Designing a minibinder against a helical CARD-type surface

The surface this binder must cover has two characters at once. Greasy and small side chains, among them a methionine, a valine, an alanine, a proline and a tyrosine, offer places to bury hydrophobic groups. Around them lie arginines, an aspartate and several polar residues, which prefer a charged or hydrogen-bonding partner. A good binder has to put the right chemistry over each patch without pushing the two proteins apart.

The target is a CARD domain-containing protein from Bursaphelenchus, and CARD domains are generally known for mediating protein-protein contacts. The binder is a minibinder of 81 residues. All structures and binding outcomes here are computed, not measured at the bench, so whether any design really binds is unknown.

Target sequence: MNITEHSAEIPLNPSRQQLEHEKSLNMERVRKQLTDVNIRDLVPTLVARQVLRTYEMSTVYSKTDPDGQLDKLIELLRTRNHWLGPLIDALIRSGQTTVAENLLRHTQSEM

Starting binder sequence: MSEREEREARAREYRRRIRELEASLDRELFRFVGELLREMLAEYERALRSPPAEYERANQRLRAALDAVEEVVAFHRRLNQ

Predicted starting complex, target first:
């Protein structure tokens, strides 16, 4: 009997190595979209949504320059499973709707 | 109440909320968050006489940060009880 696995017609997840590579490329795209955003504005909402821990607020805020703050945020987001939705929420709430729309457009394949 | 009076009443409420957060948060955390909130409040107060779009941007920014910090405080109170 030739049973066709109907679940095999469901899109297969990429290998773990491919997922890590795509995550790295997506985080570089995210970084570029956030270059002109005031990162300090995003942090409270990211903590409220539990993407960042409270002690991680100080690690971002202690960076004295915008690029350092952005680099630290990106470093932290790499370690989270579900960061895109909360980041979009933080951007919208802070009035950065154009950046939020651009991020959605450029990172939809990661979902 | 006029639009200007509503904006000024909101400024007083925002100042009160920030003072309450200063009393609620530990000193190190409020050092950073308080500085941010005070900068946003100053921007809000400068925008009191601004056109609606400029005012709403300042208001949205400050309200979002205040709401979020208060949620963090409420969450941590539940964890520590």

Two binder helices do the work. On helix 2, binder L29, F32, V33 and L36 supply greasy contacts to target residues including T54, M57, Y61 and R40, while binder E39 forms a salt bridge with target R40. On helix 3, binder Q60 hydrogen-bonds to the backbone of target I92, R61 pairs with target D41, and A64, A68, V72 and F75 lie against the target further along. Each round below changes the parent sequence, meaning the best design so far. Before reading each outcome, try to predict it from the chemistry.

Round 1 tests the mutation A65I. Binder A65, on helix 3, sits at the edge of the interface and only grazes target P44. The mutant is predicted to bind far more weakly, so the parent sequence stays as it is. The new isoleucine does reach target D41 and P44, but binder M40 loses its contact with D41 and Q60 loses its hydrogen bond to the backbone of I92. The likely reason is size: a bulkier side chain seems to disturb neighbors that were already well placed.

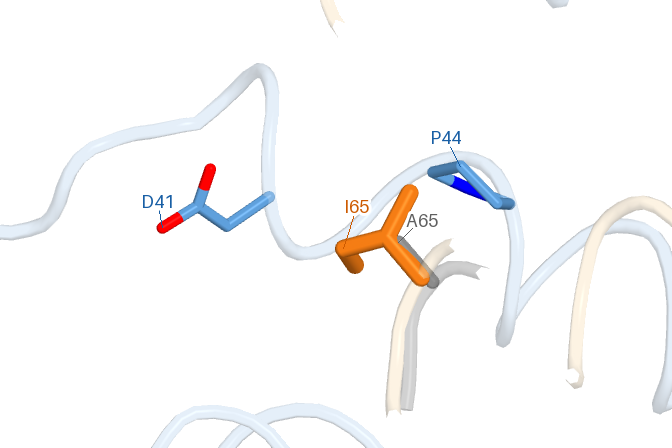
Close-up of A65I with target residues D41 and P44; the old side chain is gray, the new one orange and the target's residues blue. Here and below, any dashes link polar atoms that lie close in one sampled model; the discussion ignores those that don't recur across predictions.

Round 2 combines F32D/E39D/E71Q. In the parent sequence, binder F32 lies against target S58, Y61 and S62, E39 pairs with target R40, and E71 rests on target A48 while forming a salt bridge with target R49. By the model, the triple mutant is far less likely to bind, and the parent sequence is kept. The model finds no placement it trusts, so there are no new contacts to read. Exchanging an aromatic ring for a charged aspartate probably hurts next to Y61, but the three mutations arrive together and their shares can't be separated.

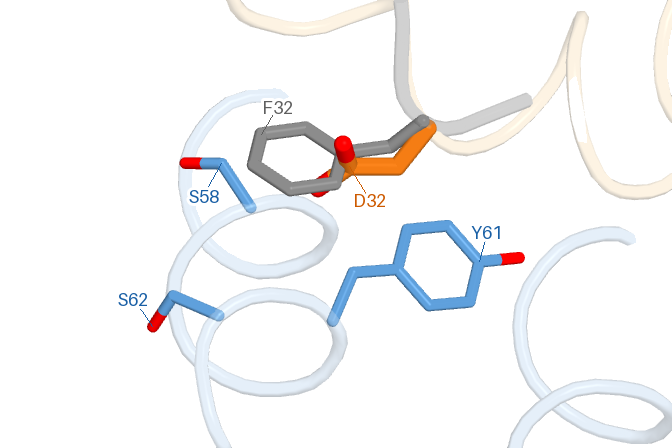
Close-up of F32D, laid onto the earlier design's pose, with target residues S58, Y61 and S62.

Round 3 makes one mutation, L36D. Binder L36 is a greasy residue on helix 2, lying against the target's R40. The mutant scores far below the parent sequence, which carries on unchanged. Again the model offers no reliable pose. This is instructive, because an aspartate near an arginine looks attractive on paper. A plausible reading is that the position needs leucine's hydrophobic bulk more than it needs another negative charge.

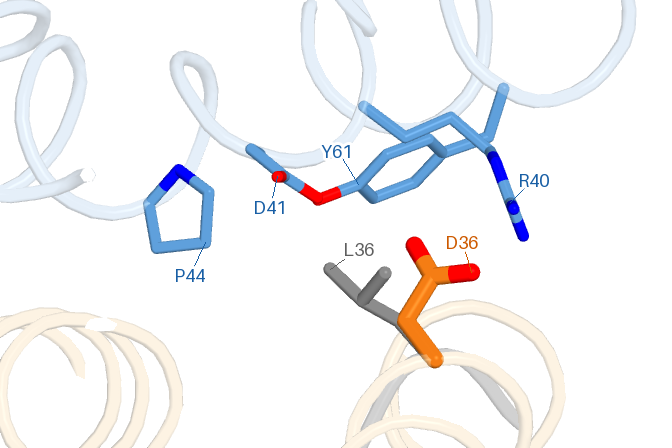
Close-up of L36D, laid onto the earlier design's pose, with target residues R40, D41, P44 and Y61.

Round 4 tests V33L. Binder V33, on helix 2, touches target M57. With leucine there, the design is predicted to bind more tightly, a plain improvement, and V33L enters the parent sequence. L33 keeps the contact with M57, while binder Q60 gains contacts with target S94 and G95. There are losses too: V69 no longer meets target P44, and H76 gives up its hydrogen bond to target T54. The larger greasy side chain probably suits the greasy methionine better.

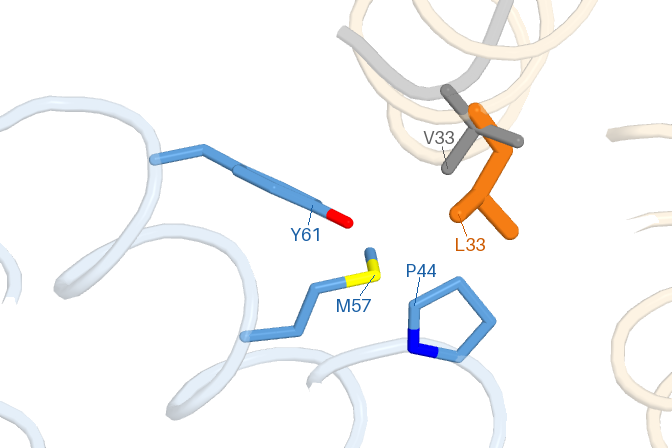
Close-up of V33L with target residues P44, M57 and Y61.

Round 5 tests F75Y. Binder F75 lies near the end of helix 3, against the target's polar Q50. The predicted binding is about level with that of the parent sequence, so the mutation is not carried forward. Y75 still covers Q50, though binder Q60 loses its contact with target G95. Tyrosine keeps the aromatic ring and adds a hydroxyl, and this spot appears to accept that without much consequence.

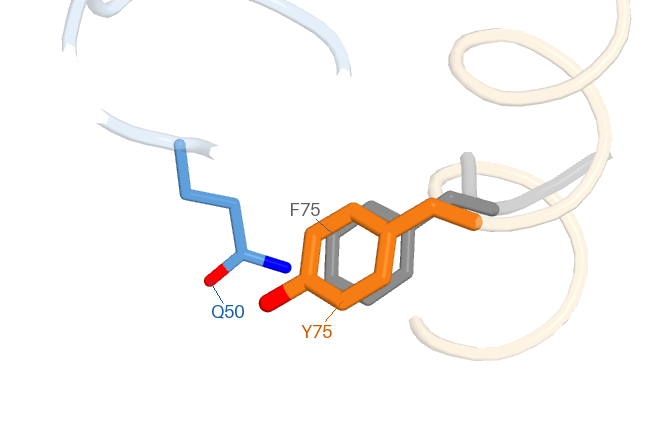
Close-up of F75Y with target residue Q50.

Round 6 returns to the same place with F75T, again replacing a phenylalanine that rests on target Q50. Once more the mutant scores about the same as the parent sequence, which remains in place. The smaller threonine makes only marginal contact with Q50. Since losing most of that contact changes so little, the ring at position 75 probably contributes little to the predicted binding.

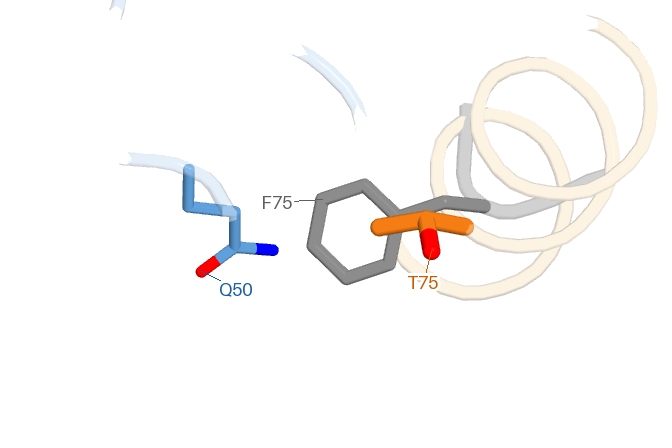
Close-up of F75T with target residue Q50.

Round 7 brings E39Q/E71R/F75A. In the parent sequence, binder E39 pairs with target R40, E71 contacts target A48 and forms a salt bridge with R49, and F75 touches Q50. The triple mutant is predicted to bind far more weakly, and the parent sequence is retained. No dependable pose emerges. Two negative charges facing target arginines are gone, one of them replaced by a positive charge, and this is a likely source of trouble. The round does not show which mutation matters most.

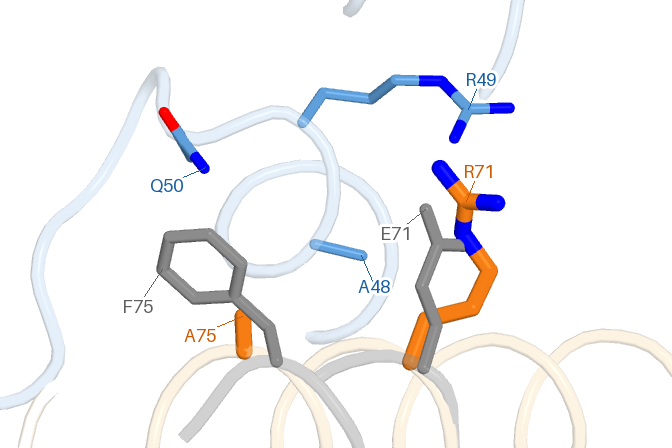
Close-up of E71R and F75A, laid onto the earlier design's pose, with target residues A48, R49 and Q50.

Round 8 tests L36M/A64M/A65V. Binder L36 now touches target R40 and P44, A64 lies against target R93, and A65 still only brushes P44. By the model, this variant is far less likely to bind, so the parent sequence stands. The contact list is not shorter, however: M36 adds target Y61, M64 reaches D41, R93 and S94, and V65 meets D41. Meanwhile binder M40 loses D41 and Q60 loses G95. More contacts evidently need not mean better predicted binding. Added bulk at 64 and 65 may crowd the interface, but the mutations are not tested separately here.

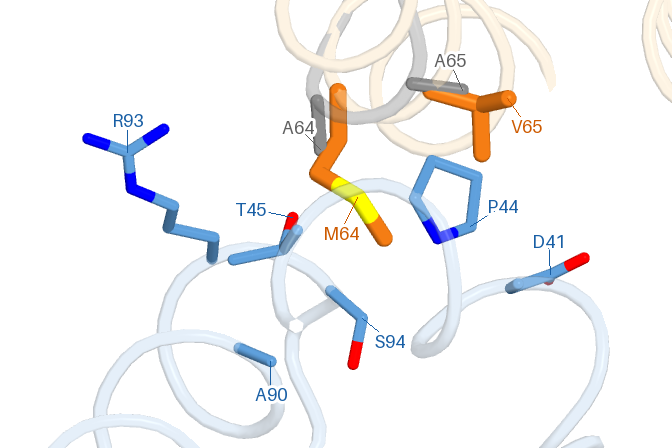
Close-up of A64M and A65V with target residues D41, P44, T45, A90, R93 and S94.

Round 9 combines L33A/R61K/F75W. Binder L33 touches target M57, R61 holds a salt bridge with target D41, and F75 covers Q50. The mutant scores far below the parent sequence, which is kept. The binder also settles in a different pose: A33 has no lasting contact with the target, K61 lies against target Q108 instead of pairing with D41, and W75 rests on R49. Shrinking the greasy residue at 33 may weaken the hold on M57, though the joint change leaves the cause open.

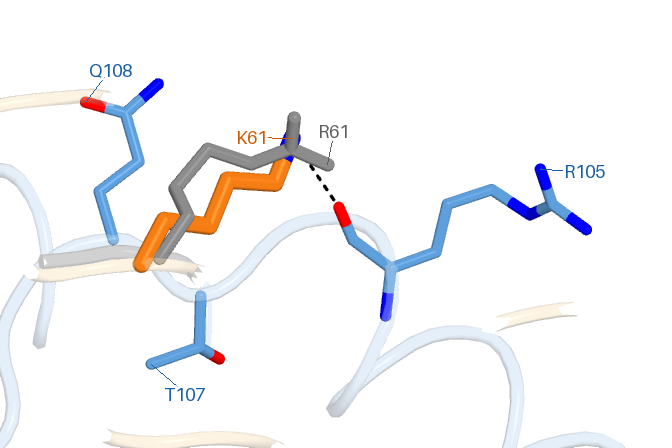
Close-up of R61K, with the old binder laid onto the new pose, and target residues R105, T107 and Q108.

Round 10 makes the single mutation A68L. Binder A68, in the middle of helix 3, sits against target P44 and T45. The mutant is predicted to bind far more weakly, and the parent sequence goes on unaltered. The model gives no pose worth trusting. Leucine is greasy like alanine but much larger, so the likeliest problem is a lack of room.

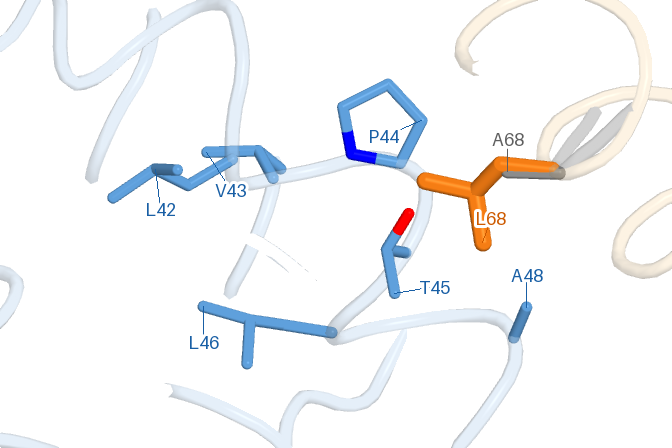
Close-up of A68L, laid onto the earlier design's pose, with target residues L42, V43, P44, T45, L46 and A48.

Round 11 tests A65L, at the alanine that only skims target P44. By the model, the mutant is far less likely to bind, and the parent sequence is unchanged. L65 makes firmer contact with P44, but binder L36 loses that same proline and Q60 loses target G95. As with isoleucine here, the extra size seems to gain one contact at the expense of others.

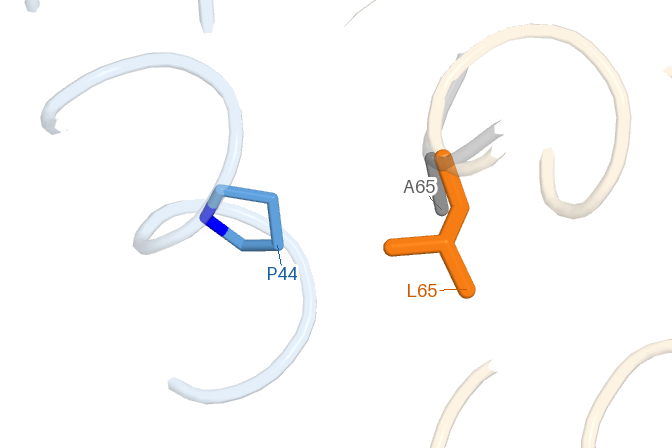
Close-up of A65L with target residue P44.

Round 12 tests F75W on its own, with binder F75 again starting from its contact with target Q50. The result is about equal to the parent sequence, so the mutation is not adopted. W75 still covers Q50. A larger aromatic group is evidently tolerated, which also makes it less likely that tryptophan alone explains the poor showing of round 9.

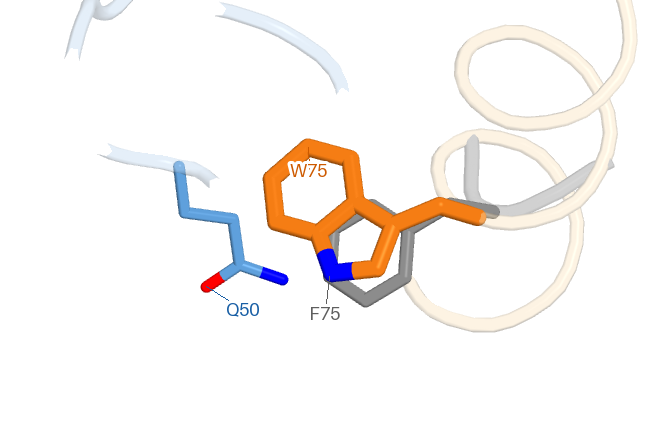
Close-up of F75W with target residue Q50.

Round 13 joins E28H/L33M/A64E. Binder E28 hydrogen-bonds to target S58, L33 lies on target M57, and A64 touches target R93. The variant scores far below the parent sequence, which holds its place. The pose shifts: H28 finds no stable partner on the target, M33 contacts M57 and Y61, and E64 hydrogen-bonds to T54. M33 remains greasy and well engaged, so the contacts do not point clearly to any one of the three mutations.

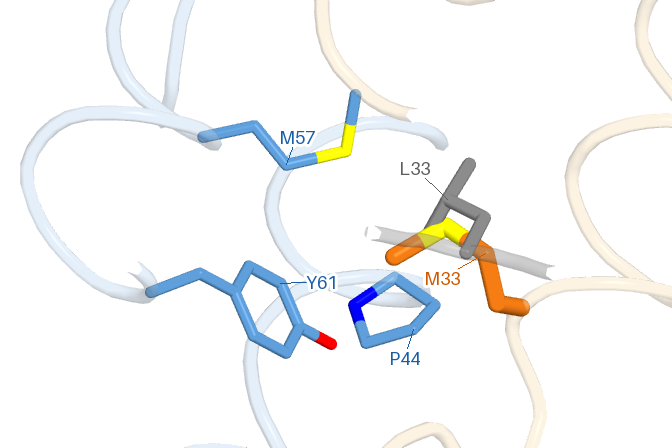
Close-up of L33M with target residues P44, M57 and Y61.

Round 14 tests F32Q. Binder F32 covers target S58 and Y61 from helix 2. The mutant is predicted to bind far more weakly, and the parent sequence is retained. In a changed pose, Q32 contacts target R93 and hydrogen-bonds to its backbone. That new bond does not make up for the loss, probably because polar glutamine cannot replace a greasy aromatic ring beside Y61.

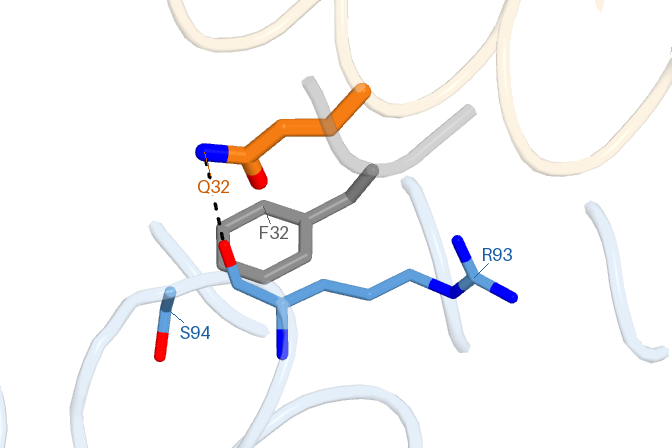
Close-up of F32Q, with the old binder laid onto the new pose, and target residues R93 and S94.

Round 15 tests E71R alone. Binder E71 rests on target A48 and forms a salt bridge with target R49. With arginine there, the design is far less likely to bind, by the model, and the parent sequence stays. The binder moves to another pose, in which R71 pairs with target E101. Charge gives a simple explanation: a positive side chain would sit badly beside R49, and it finds a negative partner elsewhere.

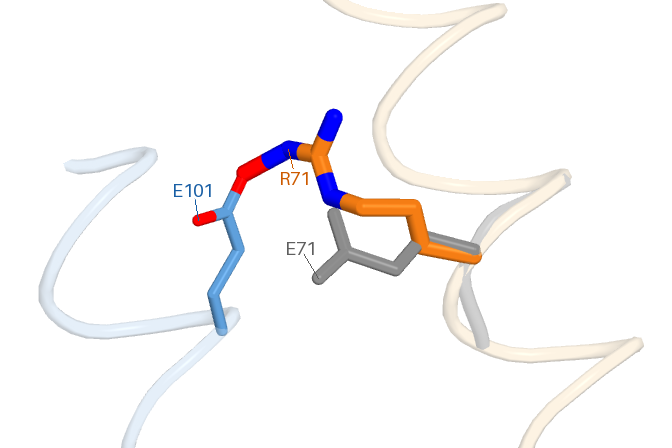
Close-up of E71R, with the old binder laid onto the new pose, and target residue E101.

Round 16 combines L48V/V72I/F75Y. Binder L48 has no settled contact with the target, V72 lies on target V47 and A48, and F75 covers Q50. The triple mutant is predicted to bind more tightly than the parent sequence, again a plain gain, and all three mutations are carried forward. The contacts at these positions hardly change: V48 still meets nothing on the target, I72 keeps V47 and A48, and Y75 keeps Q50. F75Y alone made little difference in round 5, so it is unlikely to account for the gain by itself. I72 may fill its greasy patch slightly better, but the contacts do not settle the matter.

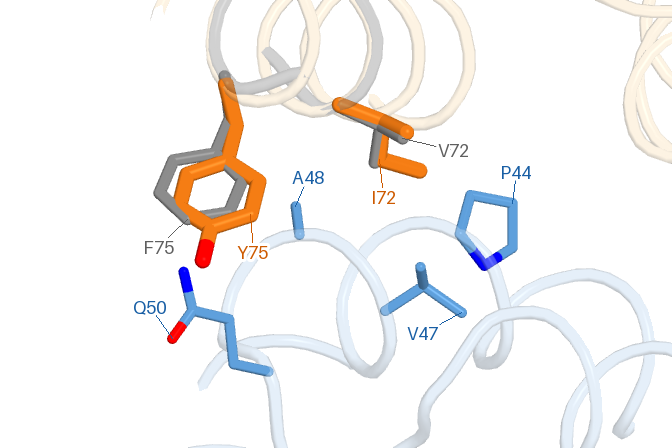
Close-up of V72I and F75Y with target residues P44, V47, A48 and Q50.

Round 17 tests R61M/A68R/E71A. Binder R61 pairs with target D41, A68 lies against P44 and T45, and E71 touches A48. The mutant scores far below the parent sequence, which continues as before. The model reaches no credible pose. The set removes a charge that pairs with D41 and puts a long, charged side chain where a small one sat. Either change could plausibly do harm, and the round cannot divide the blame.

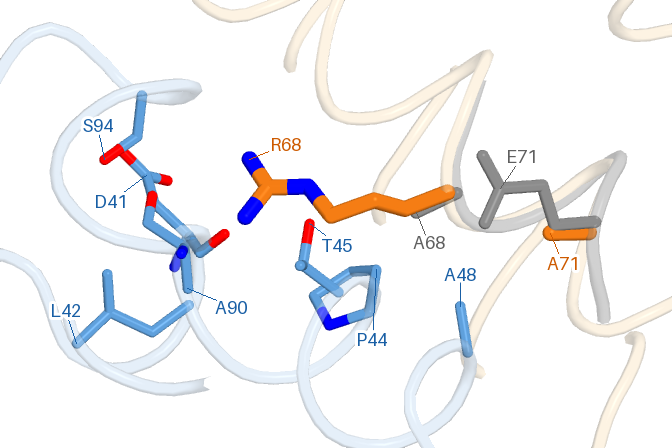
Close-up of A68R and E71A, laid onto the earlier design's pose, with target residues D41, L42, P44, T45, A48, A90 and S94.

Round 18 tests A64G/A68H/Y75E. Binder A64 touches target R93, A68 sits on P44 and T45, and Y75 covers Q50. Predicted binding is far weaker, and the parent sequence is kept. H68 makes many contacts, reaching P44, T45, A48, R49 and R93, with hydrogen bonds to T45 and R49. G64 and E75 hold nothing steadily, and binder Q60 loses S94 and G95. The larger residue at 68 may displace its surroundings, but its two companions could also contribute.

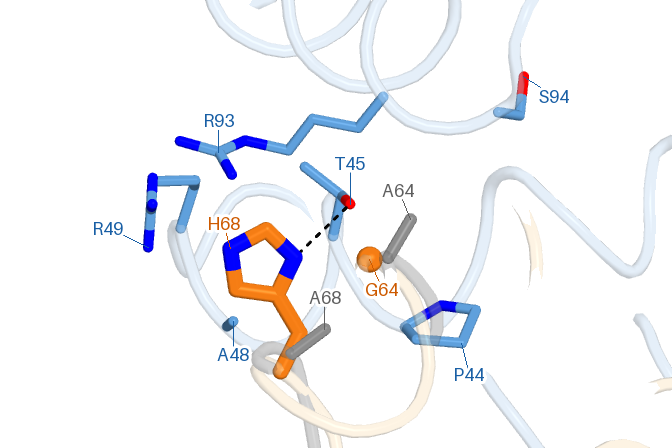
Close-up of A68H and A64G with target residues P44, T45, A48, R49, R93 and S94.

Round 19 tests V69Y. Binder V69, on helix 3, has only a slight contact with target P44. By the model the mutant is far less likely to bind, and the parent sequence is not changed. No trustworthy pose comes out. Tyrosine is much larger than valine, so a shortage of space is the simplest guess.

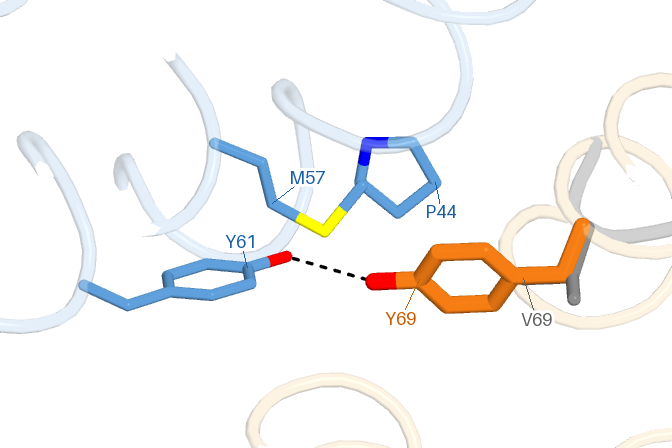
Close-up of V69Y with target residues P44, M57 and Y61.

The best design overall is therefore the one from round 16. It differs from the start by V33L/L48V/V72I/F75Y and is predicted to bind far more tightly than the starting sequence.

Final binder sequence: MSEREEREARAREYRRRIRELEASLDRELFRFLGELLREMLAEYERAVRSPPAEYERANQRLRAALDAVEEIVAYHRRLNQ

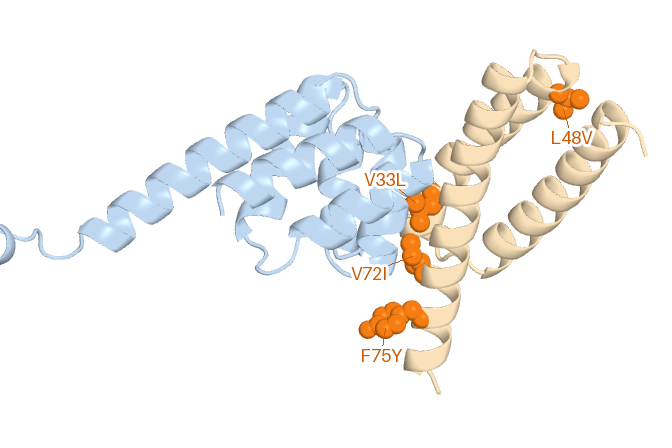
The whole final complex, with the target pale blue, the binder pale orange, and the side chains that differ from the start shown as orange spheres.

What does this target want from a binder? The predictions favor a greasy stripe along helix 2: an aromatic ring at binder 32 facing target M57, S58 and Y61, and leucines at 33 and 36 near M57, P44 and R40. Polar or charged replacements at 32 and 36 fare badly, including each one tried alone. On helix 3, the predictions favor small residues at 65 and 68 near target P44, since larger ones lose heavily at both positions. Valine at 69 also looks preferable to tyrosine. A greasy branched residue suits 72, over target V47 and A48, though the benefit of isoleucine is not isolated.

Charge needs equal care. A glutamate at 71 is favored over arginine near target R49. Keeping a negative charge at 39 for target R40, and a positive one at 61 for D41, is sensible, but those positions change only in company, so the evidence is weaker. Position 75, over Q50, is forgiving: phenylalanine, tyrosine, threonine and tryptophan come out about equal when tested alone. The broader lesson is to avoid judging a mutation by the contacts it adds. Here, several side chains that reach more of the target are predicted to bind worse, often while well-placed neighbors lose their hold.